Design review of a nanobody against a DUF2867 domain-containing protein

The nanobody covers a surface of this Alteromonadales protein made up of a helical stretch bearing acidic side chains, a neighbouring loop with a proline and exposed backbone, and a second proline near the C-terminus. All structures and binding effects described here are computed predictions, and nothing has been measured.

Target sequence: MNGIPTKSSVYQYVHDASFADGFSSLTGYENQSALDMYLSLIQETPVWINMLMSLRNKVVSKFGLKDLGHLAEIEPSKLSSDYKIGDRVGIFILSANEHNEIILEDSDKHLNVKISFYIEPNGKTATVYLNTVVHVKNTLGKVYMFFVGPVHKIIVPSILKKLPRP

Starting nanobody: QVQLQESGGGLVQPGGSLRLSCAASGSTFEYYRVGWYRQVPGKERELVATIGSGGNEKFADSARGRFTISRGNAKNTVYLQMNNLKPEDTAVYYCWSRSIRPVSEGTWGQGTQVTVSS

A model of the two together, with the target as the first chain:
Amino acid sequence: MNGIPTKSSVYQYVHDASFADGFSSLTGYENQSALDMYLSLIQETPVWINMLMSLRNKVVSKFGLKDLGHLAEIEPSKLSSDYKIGDRVGIFILSANEHNEIILEDSDKHLNVKISFYIEPNGKTATVYLNTVVHVKNTLGKVYMFFVGPVHKIIVPSILKKLPRP
Amino acid sequence: QVQLQESGGGLVQPGGSLRLSCAASGSTFEYYRVGWYRQVPGKERELVATIGSGGNEKFADSARGRFTISRGNAKNTVYLQMNNLKPEDTAVYYCWSRSIRPVSEGTWGQGTQVTVSS
């Protein structure tokens, strides 16, 4: 069980994925869009996660892999309504923008990453999912995911903890 | 919704320092991301620095190392300490804030002029 809800648009890509993982958190909800919540959430990422990303980037650049930067490399004042499909959101490209789900993608010659931020409303609360689906394209991508996968399982729940309590 | 009052701008010589203040009225900054943008006439506003409700700081490259951002002891004030000012820092500085509980559109102050000139 990878934790990715069947109603998420990325579920269709799970069957042939090299890595697929979904984490969820219950939060208070006032009908915000998925993009609004995502933008707010990643800007409050704990300092220690940013430090881990910086260390990872230094290591991967020595092996010729893409320096992915930081998740929160976004303009804090840009409104969610100003984003269009194809726009960059941090290190990702926005490929879908629905009220209850956004899809963010990054692809290079080593791997393709799809991120889903999916909202399942229930009145004044919601279950929010952060889903990750990765397709590896070569051996270097496979080695990368072998080391990054365990770190990912620590980072994503820590980010989701920043959502407001119900 | 919070209203923003800026202060502390002025004229300073290169290498000098200024401290900008942004005060909230009607609420506190407890659940807000708050910060500063600046604008040179004819150009778009650009980020200088922000600080999140949990203390996470974000700086533009031009400000990193010279400027610091902090919350005041009263939870309704944010400060921008600007050191080693350069003529390129001349701009109108705007306080900006956005609620994160719930997420809202941002609010802008009226702006305060900072001029760095010999």

Residues are numbered sequentially along each chain, not by an antibody scheme. At the start, the binder's CDR1 and CDR2 meet target Gln43 to Thr45, while CDR2, CDR3 and several framework residues surround the target loop from Ala72 to Leu79. CDR3 also reaches target Asp36, Ser40 and Pro164. Each candidate is made from the best design so far, the incumbent, and compared with it. All mutations are in the binder.

Candidate 1. The mutations are p.Gly52Tyr in CDR2, where the glycine grazes target Glu44, and p.Arg101Gly in CDR3, where the arginine packs against target Pro164. Predicted affinity falls, and the starting design stays. The variant has no reliable pose from which to read contacts. Crowding near target Glu44 or lost packing on target Pro164 could be responsible, and the pair cannot be separated.

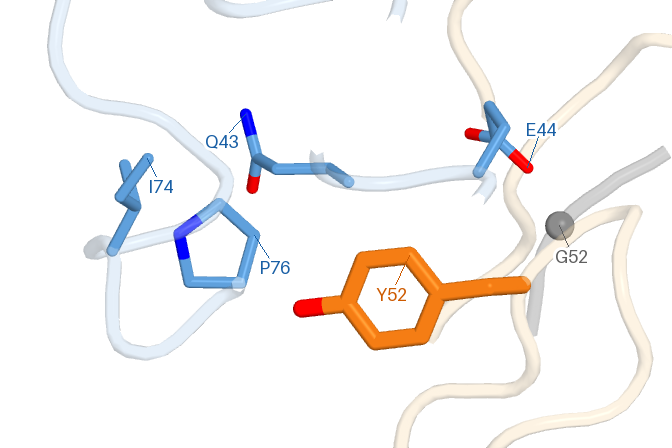
The p.Gly52Tyr site with target Gln43, Glu44, Ile74 and Pro76; close-ups show the old side chain in gray, the new one in orange and target residues in blue. These views use one predicted model apiece and draw its polar contacts as dashes; only those that persist from model to model count as bonds in the text.

Candidate 2. In CDR2, p.Lys58Tyr replaces a lysine that hydrogen-bonds to the backbone of target Ala72 and Ile74 and lies against target Pro76. The result is a fall in predicted affinity, with no dependable placement of the binder. A flexible chain ending in an ammonium group can serve two backbone carbonyls at once, which a rigid phenol probably cannot.

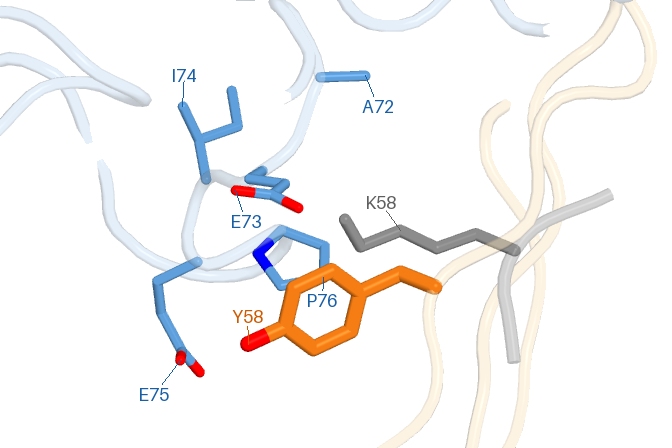
The p.Lys58Tyr mutation beside target Ala72 to Pro76.

Candidate 3. The CDR3 residue changed by p.Ile100Pro makes only glancing contact with target Ser40, Glu44 and Pro164. Predicted affinity falls, and the modelled pose is uncertain. Such light contacts do not explain the loss. Proline restricts the backbone and removes an amide hydrogen, so it may disturb the shape of CDR3.

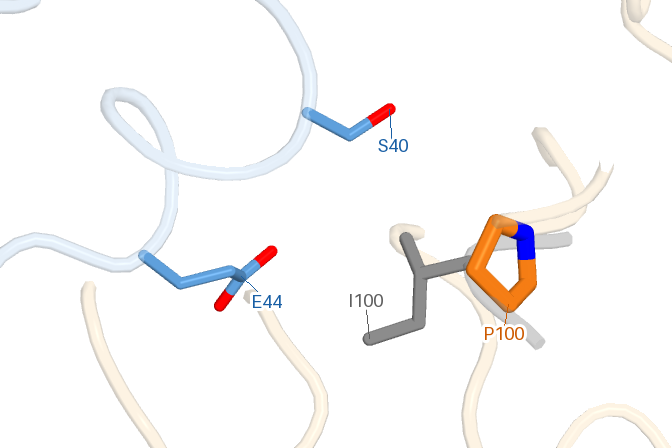
The p.Ile100Pro mutation with target Ser40 and Glu44.

Candidate 4. Two aromatics enter CDR2 through p.Gly54Phe and p.Asn56Tyr. The glycine just brushes target Glu44, and the asparagine hydrogen-bonds to the backbone of target Glu44 and Thr45. Together they lower predicted affinity and leave no trustworthy pose. Losing the asparagine's bonds or fitting two rings against a polar edge may be costly, but neither mutation can be blamed individually.

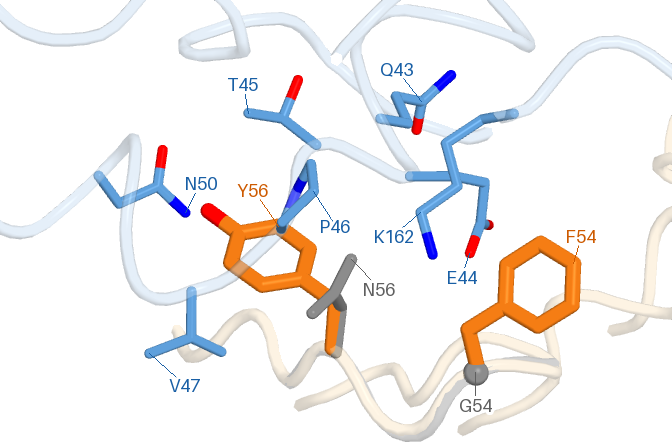
The p.Asn56Tyr and p.Gly54Phe mutations laid onto the earlier design's pose, with target Gln43 to Val47, Asn50 and Lys162.

Candidate 5. The mutation p.Gly106Gln adds a side chain at a CDR3 position with no lasting target contact. Predicted affinity rises sharply, and this becomes the incumbent. Binder Gln106 hydrogen-bonds to the backbone of target Ser77 and packs against target Ser77 and Leu79. Elsewhere, binder Arg98 gains a bond to the backbone of target Pro76, while binder Tyr37 loses a bond to target Ser77 and binder Glu105 leaves target Leu79. Glutamine probably fills unused space, offering methylenes for packing and an amide for the exposed backbone.

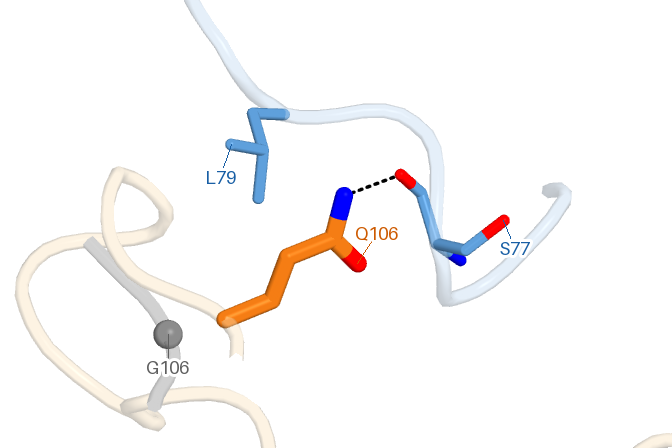
The p.Gly106Gln mutation with target Ser77 and Leu79.

Candidate 6. With p.Trp96Met, a flexible hydrophobic chain replaces the CDR3 indole that packs on target Pro76 and Ser77. A steep fall in predicted affinity follows, and the binder cannot be placed with confidence. Proline rings sit well on aromatic faces, so hydrophobicity alone may be no substitute for a broad, flat surface.

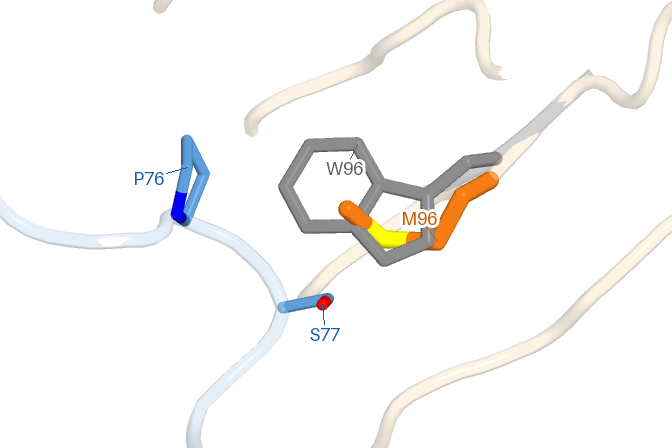
The p.Trp96Met mutation laid onto the earlier design's pose, with target Pro76 and Ser77.

Candidate 7. At the same position, p.Trp96Gly removes the side chain that rests on target Pro76 and Ser77. Here too predicted affinity falls a long way, and no convincing pose emerges. Both substitutions fit the idea that the indole supports the target loop, although it may also brace the nanobody itself.

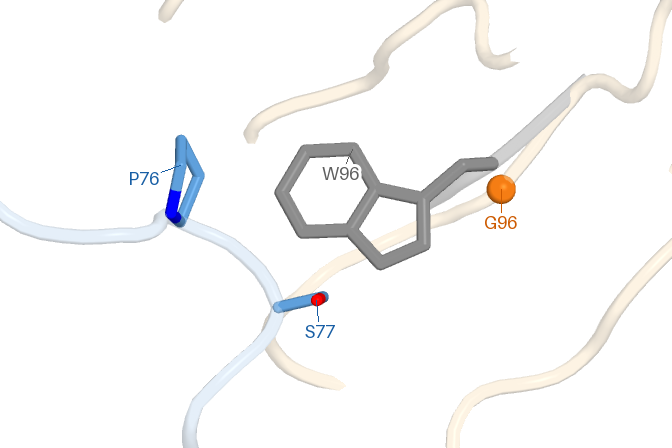
The p.Trp96Gly mutation laid onto the earlier design's pose, with target Pro76 and Ser77.

Candidate 8. The mutation p.Ser104Ala takes the hydroxyl from a CDR3 serine in light contact with target Asp36, Leu79 and Ser80. Predicted affinity falls. The alanine keeps only a faint contact with target Asp36. No steady hydrogen bond is lost, so the reason is unclear, but this largely polar pocket may prefer a polar side chain.

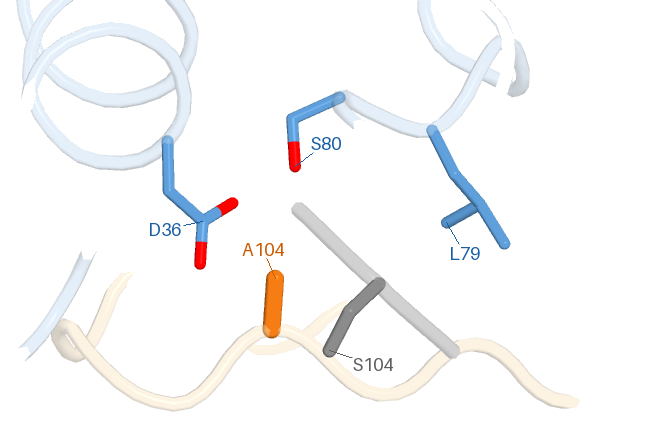
The p.Ser104Ala mutation with target Asp36, Leu79 and Ser80.

Candidate 9. In CDR3, p.Arg98Gly removes an arginine that forms a salt bridge with target Glu44, hydrogen-bonds to target Gln43 and the backbone of target Pro76, and packs on target Leu79. The fall in predicted affinity is large, and the pose is unresolved. This one long, charged side chain spans the target's helix and loop, so its removal probably loosens the hold on both.

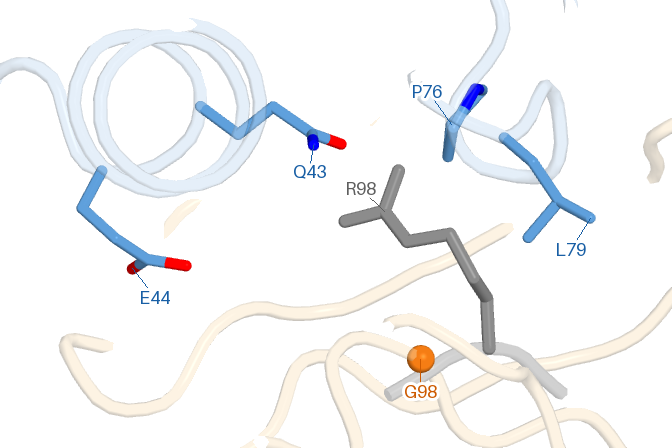
The p.Arg98Gly mutation with target Gln43, Glu44, Pro76 and Leu79.

Candidate 10. This CDR2 pair is p.Gly52Asp and p.Lys58Arg. The glycine lies at the fringe of target Glu44, and the lysine bonds to the backbone of target Ala72 and Ile74. Predicted affinity falls heavily. Binder Asp52 grazes target Gln43, and binder Arg58 keeps the bond to target Ile74 and packs on target Pro76 but misses target Ala72. Binder Arg33 also loses its salt bridge to target Glu44. A new carboxylate may repel that glutamate or compete for the arginine, though either mutation could contribute.

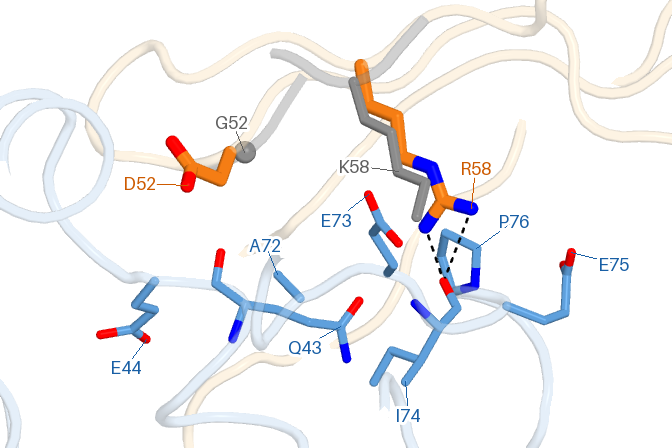
The p.Lys58Arg and p.Gly52Asp mutations with target Gln43, Glu44 and Ala72 to Pro76.

Candidate 11. Adjacent CDR3 residues change through p.Arg101Tyr and p.Pro102Ser. The arginine packs on target Pro164, and the proline only skims target Asp36. Predicted affinity rises, and both mutations join Gln106 in the incumbent. Binder Tyr101 still packs on target Pro164, and its backbone bonds to target Gln32 and Ser40. Binder Ser102 bonds to target Asp36 and, through its backbone, to target Ser40. Binder Tyr37 regains its bond to target Ser77, and binder Val103 gains packing on target Asp36. The loop seems to settle more closely on the helix, perhaps helped by the amide hydrogen that proline lacks, but the credit belongs to the pair.

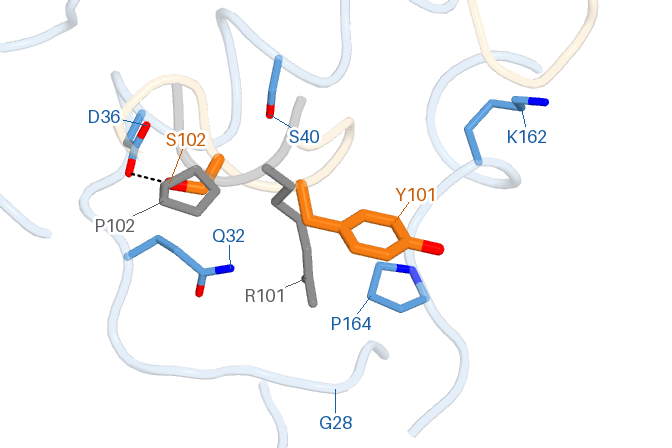
The p.Arg101Tyr and p.Pro102Ser mutations with target Gly28, Gln32, Asp36, Ser40, Lys162 and Pro164.

Candidate 12. An acid enters CDR2 through p.Gly54Glu, at a glycine that has no stable target contact in the incumbent. Predicted affinity is essentially unchanged, so the glycine stays. Binder Glu54 forms a salt bridge with target Lys162, while the backbone of binder Tyr101 loses its bond to target Gln32. These may offset each other, and an exposed ion pair often gains little over the hydration it replaces.

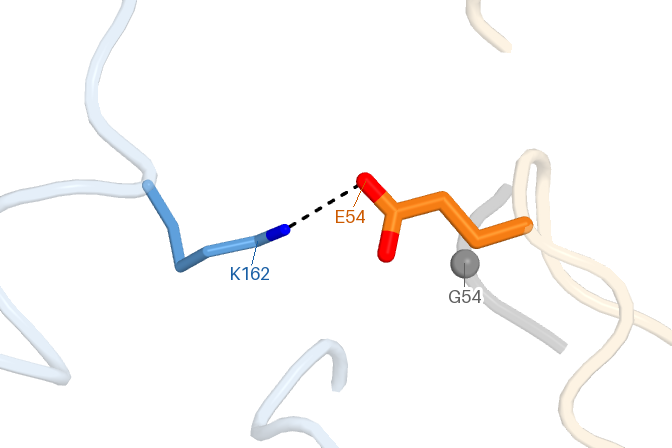
The p.Gly54Glu mutation with target Lys162.

Candidate 13. The mutation p.Gly52His puts an imidazole where the CDR2 glycine grazes target Glu44. This time predicted affinity falls. The histidine bonds to and packs on target Glu44, but binder Lys58 stops packing on target Pro76, and the backbones of binder Tyr101 and Ser104 lose bonds to target Gln32 and Asp36, respectively. Accommodating the ring may shift the binder at the expense of distant contacts.

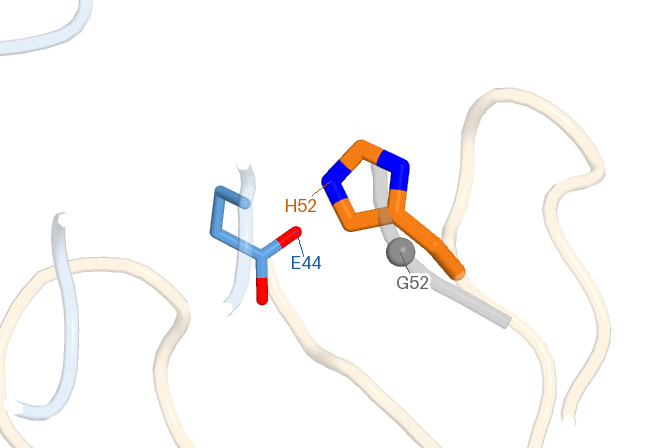
The p.Gly52His mutation with target Glu44.

Candidate 14. With p.Gly52Asn, a neutral amide replaces the same glycine at the edge of target Glu44. Predicted affinity holds about level, and the incumbent stands. The asparagine bonds to target Glu44, but binder Lys58 again loses its packing on target Pro76, and binder Tyr101 its bond to target Gln32. Unlike histidine, it spares the bond from binder Ser104 to target Asp36, which suggests that a smaller side chain disturbs the fit less.

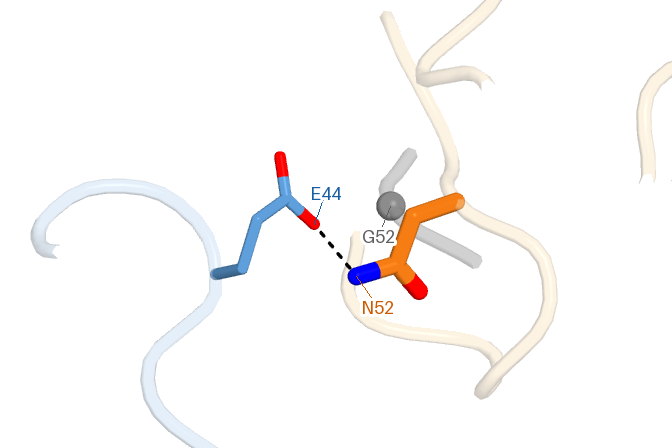
The p.Gly52Asn mutation with target Glu44.

Candidate 15. In CDR3, p.Ser104Asn replaces a serine that now bonds to target Asp36 through both its backbone and its side chain. Predicted affinity rises, and the asparagine is carried forward. It exchanges those bonds for ones to the backbone and side chain of target Ser80. The longer amide, able to donate and accept, probably reaches a better partner. Alongside the alanine result, this points to a polar preference here.

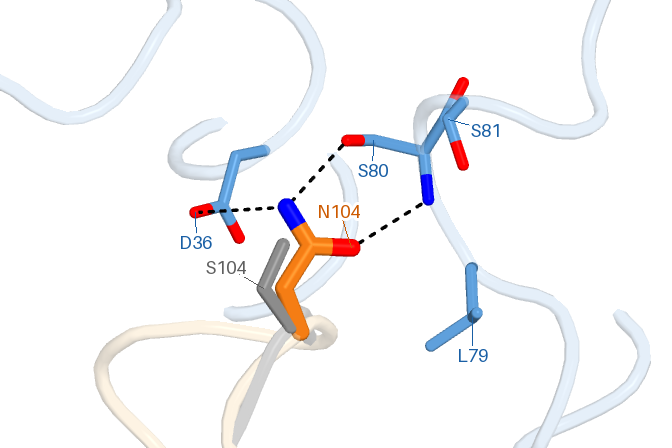
The p.Ser104Asn mutation with target Asp36, Leu79, Ser80 and Ser81.

Candidate 16. The mutation p.Tyr101Trp enlarges the CDR3 ring that packs on target Pro164, at a residue whose backbone bonds to target Gln32 and Ser40. There is no appreciable change in predicted affinity, and tyrosine is retained. The tryptophan keeps the contacts with target Pro164 and Ser40 and trades the bond to target Gln32 for one to the backbone of target Lys162. Binder Lys58 loses its bond to target Ile74. Either ring appears to cover the proline adequately.

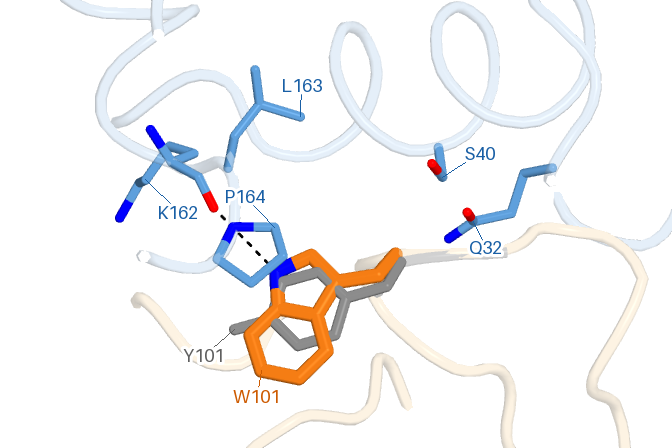
The p.Tyr101Trp mutation with target Gln32, Ser40 and Lys162 to Pro164.

Candidate 17. The CDR2 mutations p.Thr50Arg and p.Ser53Gly alter residues that lightly touch target Pro76 and Glu44, respectively. Predicted affinity falls with this pair. Binder Arg50 packs on target Pro76, and binder Gly53 still grazes target Glu44. Binder Asn56 gains packing on target Val47 but loses its bond to the backbone of target Gln43, and the backbones of binder Ser102 and Val103 gain bonds to target Ser40. Binder Lys58 loses its contacts with target Ala72 and Pro76. The arginine may displace that lysine, though the glycine's effect cannot be separated out.

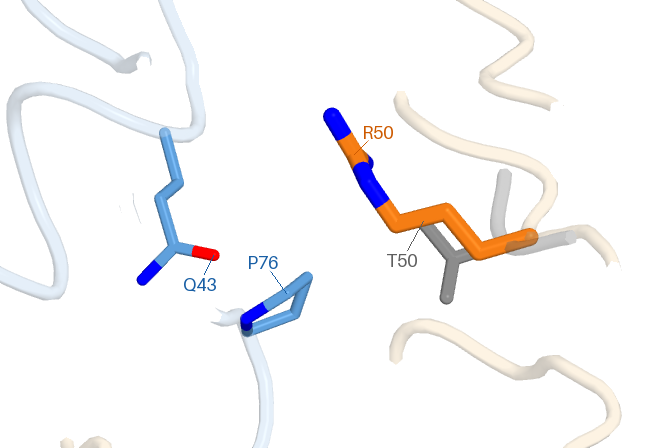
The p.Thr50Arg mutation with target Gln43 and Pro76.

Candidate 18. The mutation p.Thr50Ser trims a methyl from the CDR2 threonine that skims target Pro76. Predicted affinity stays about the same, and the incumbent is kept. The serine touches the proline just as lightly, while binder Asn56 loses its bond to the backbone of target Gln43. The methyl seems to contribute little.

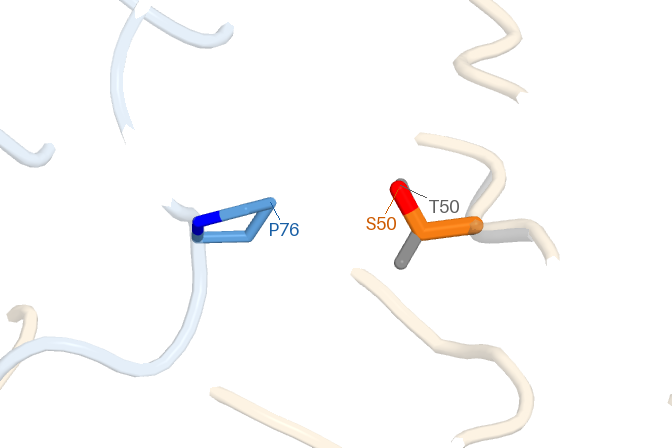
The p.Thr50Ser mutation with target Pro76.

The best design overall is candidate 15, which carries p.Arg101Tyr, p.Pro102Ser, p.Ser104Asn and p.Gly106Gln, all in CDR3. Its predicted affinity is far above that of the start, and its interface is modelled with confidence.

Final nanobody: QVQLQESGGGLVQPGGSLRLSCAASGSTFEYYRVGWYRQVPGKERELVATIGSGGNEKFADSARGRFTISRGNAKNTVYLQMNNLKPEDTAVYYCWSRSIYSVNEQTWGQGTQVTVSS

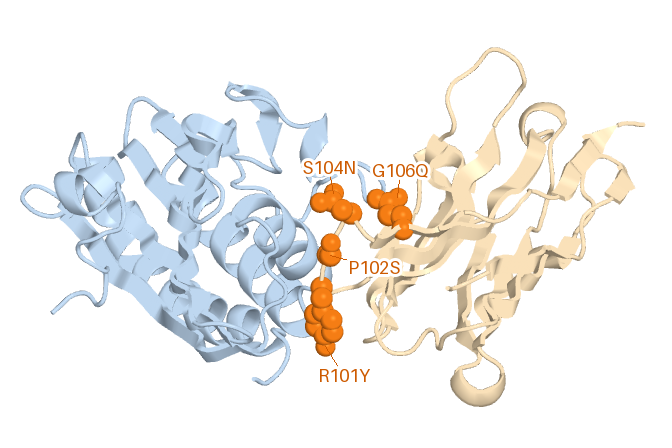
The whole final complex, with the target in pale blue, the binder in pale orange and the side chains that differ from the start as orange spheres.

The predictions favor a binder that grips both the target loop around Pro76 and the helix from Asp36 to Glu44. On the loop, they favor a broad aromatic at binder position 96, lysine at 58 for the exposed backbone, and glutamine at 106 against target Ser77 and Leu79. Binder framework residues Tyr37, Leu47 and Trp108 complete that contact, though none was varied. Arginine at binder position 98 links the loop to target Gln43 and Glu44, which the untested binder Arg33 also engages.

In the rest of the binder's CDR3, the predictions favor tyrosine or tryptophan at 101 over target Pro164, together with serine at 102 by target Asp36, and asparagine at 104 facing target Ser80. They disfavor removing binder Trp96 or Arg98, and placing tyrosine at 58, proline at 100 or alanine at 104. Bulk in CDR2 and an acid near target Glu44 also look unfavorable, although much of that evidence comes from paired mutations. New bonds from binder positions 52 and 54 bring no predicted gain, so an added contact is best weighed against what it costs elsewhere in the interface.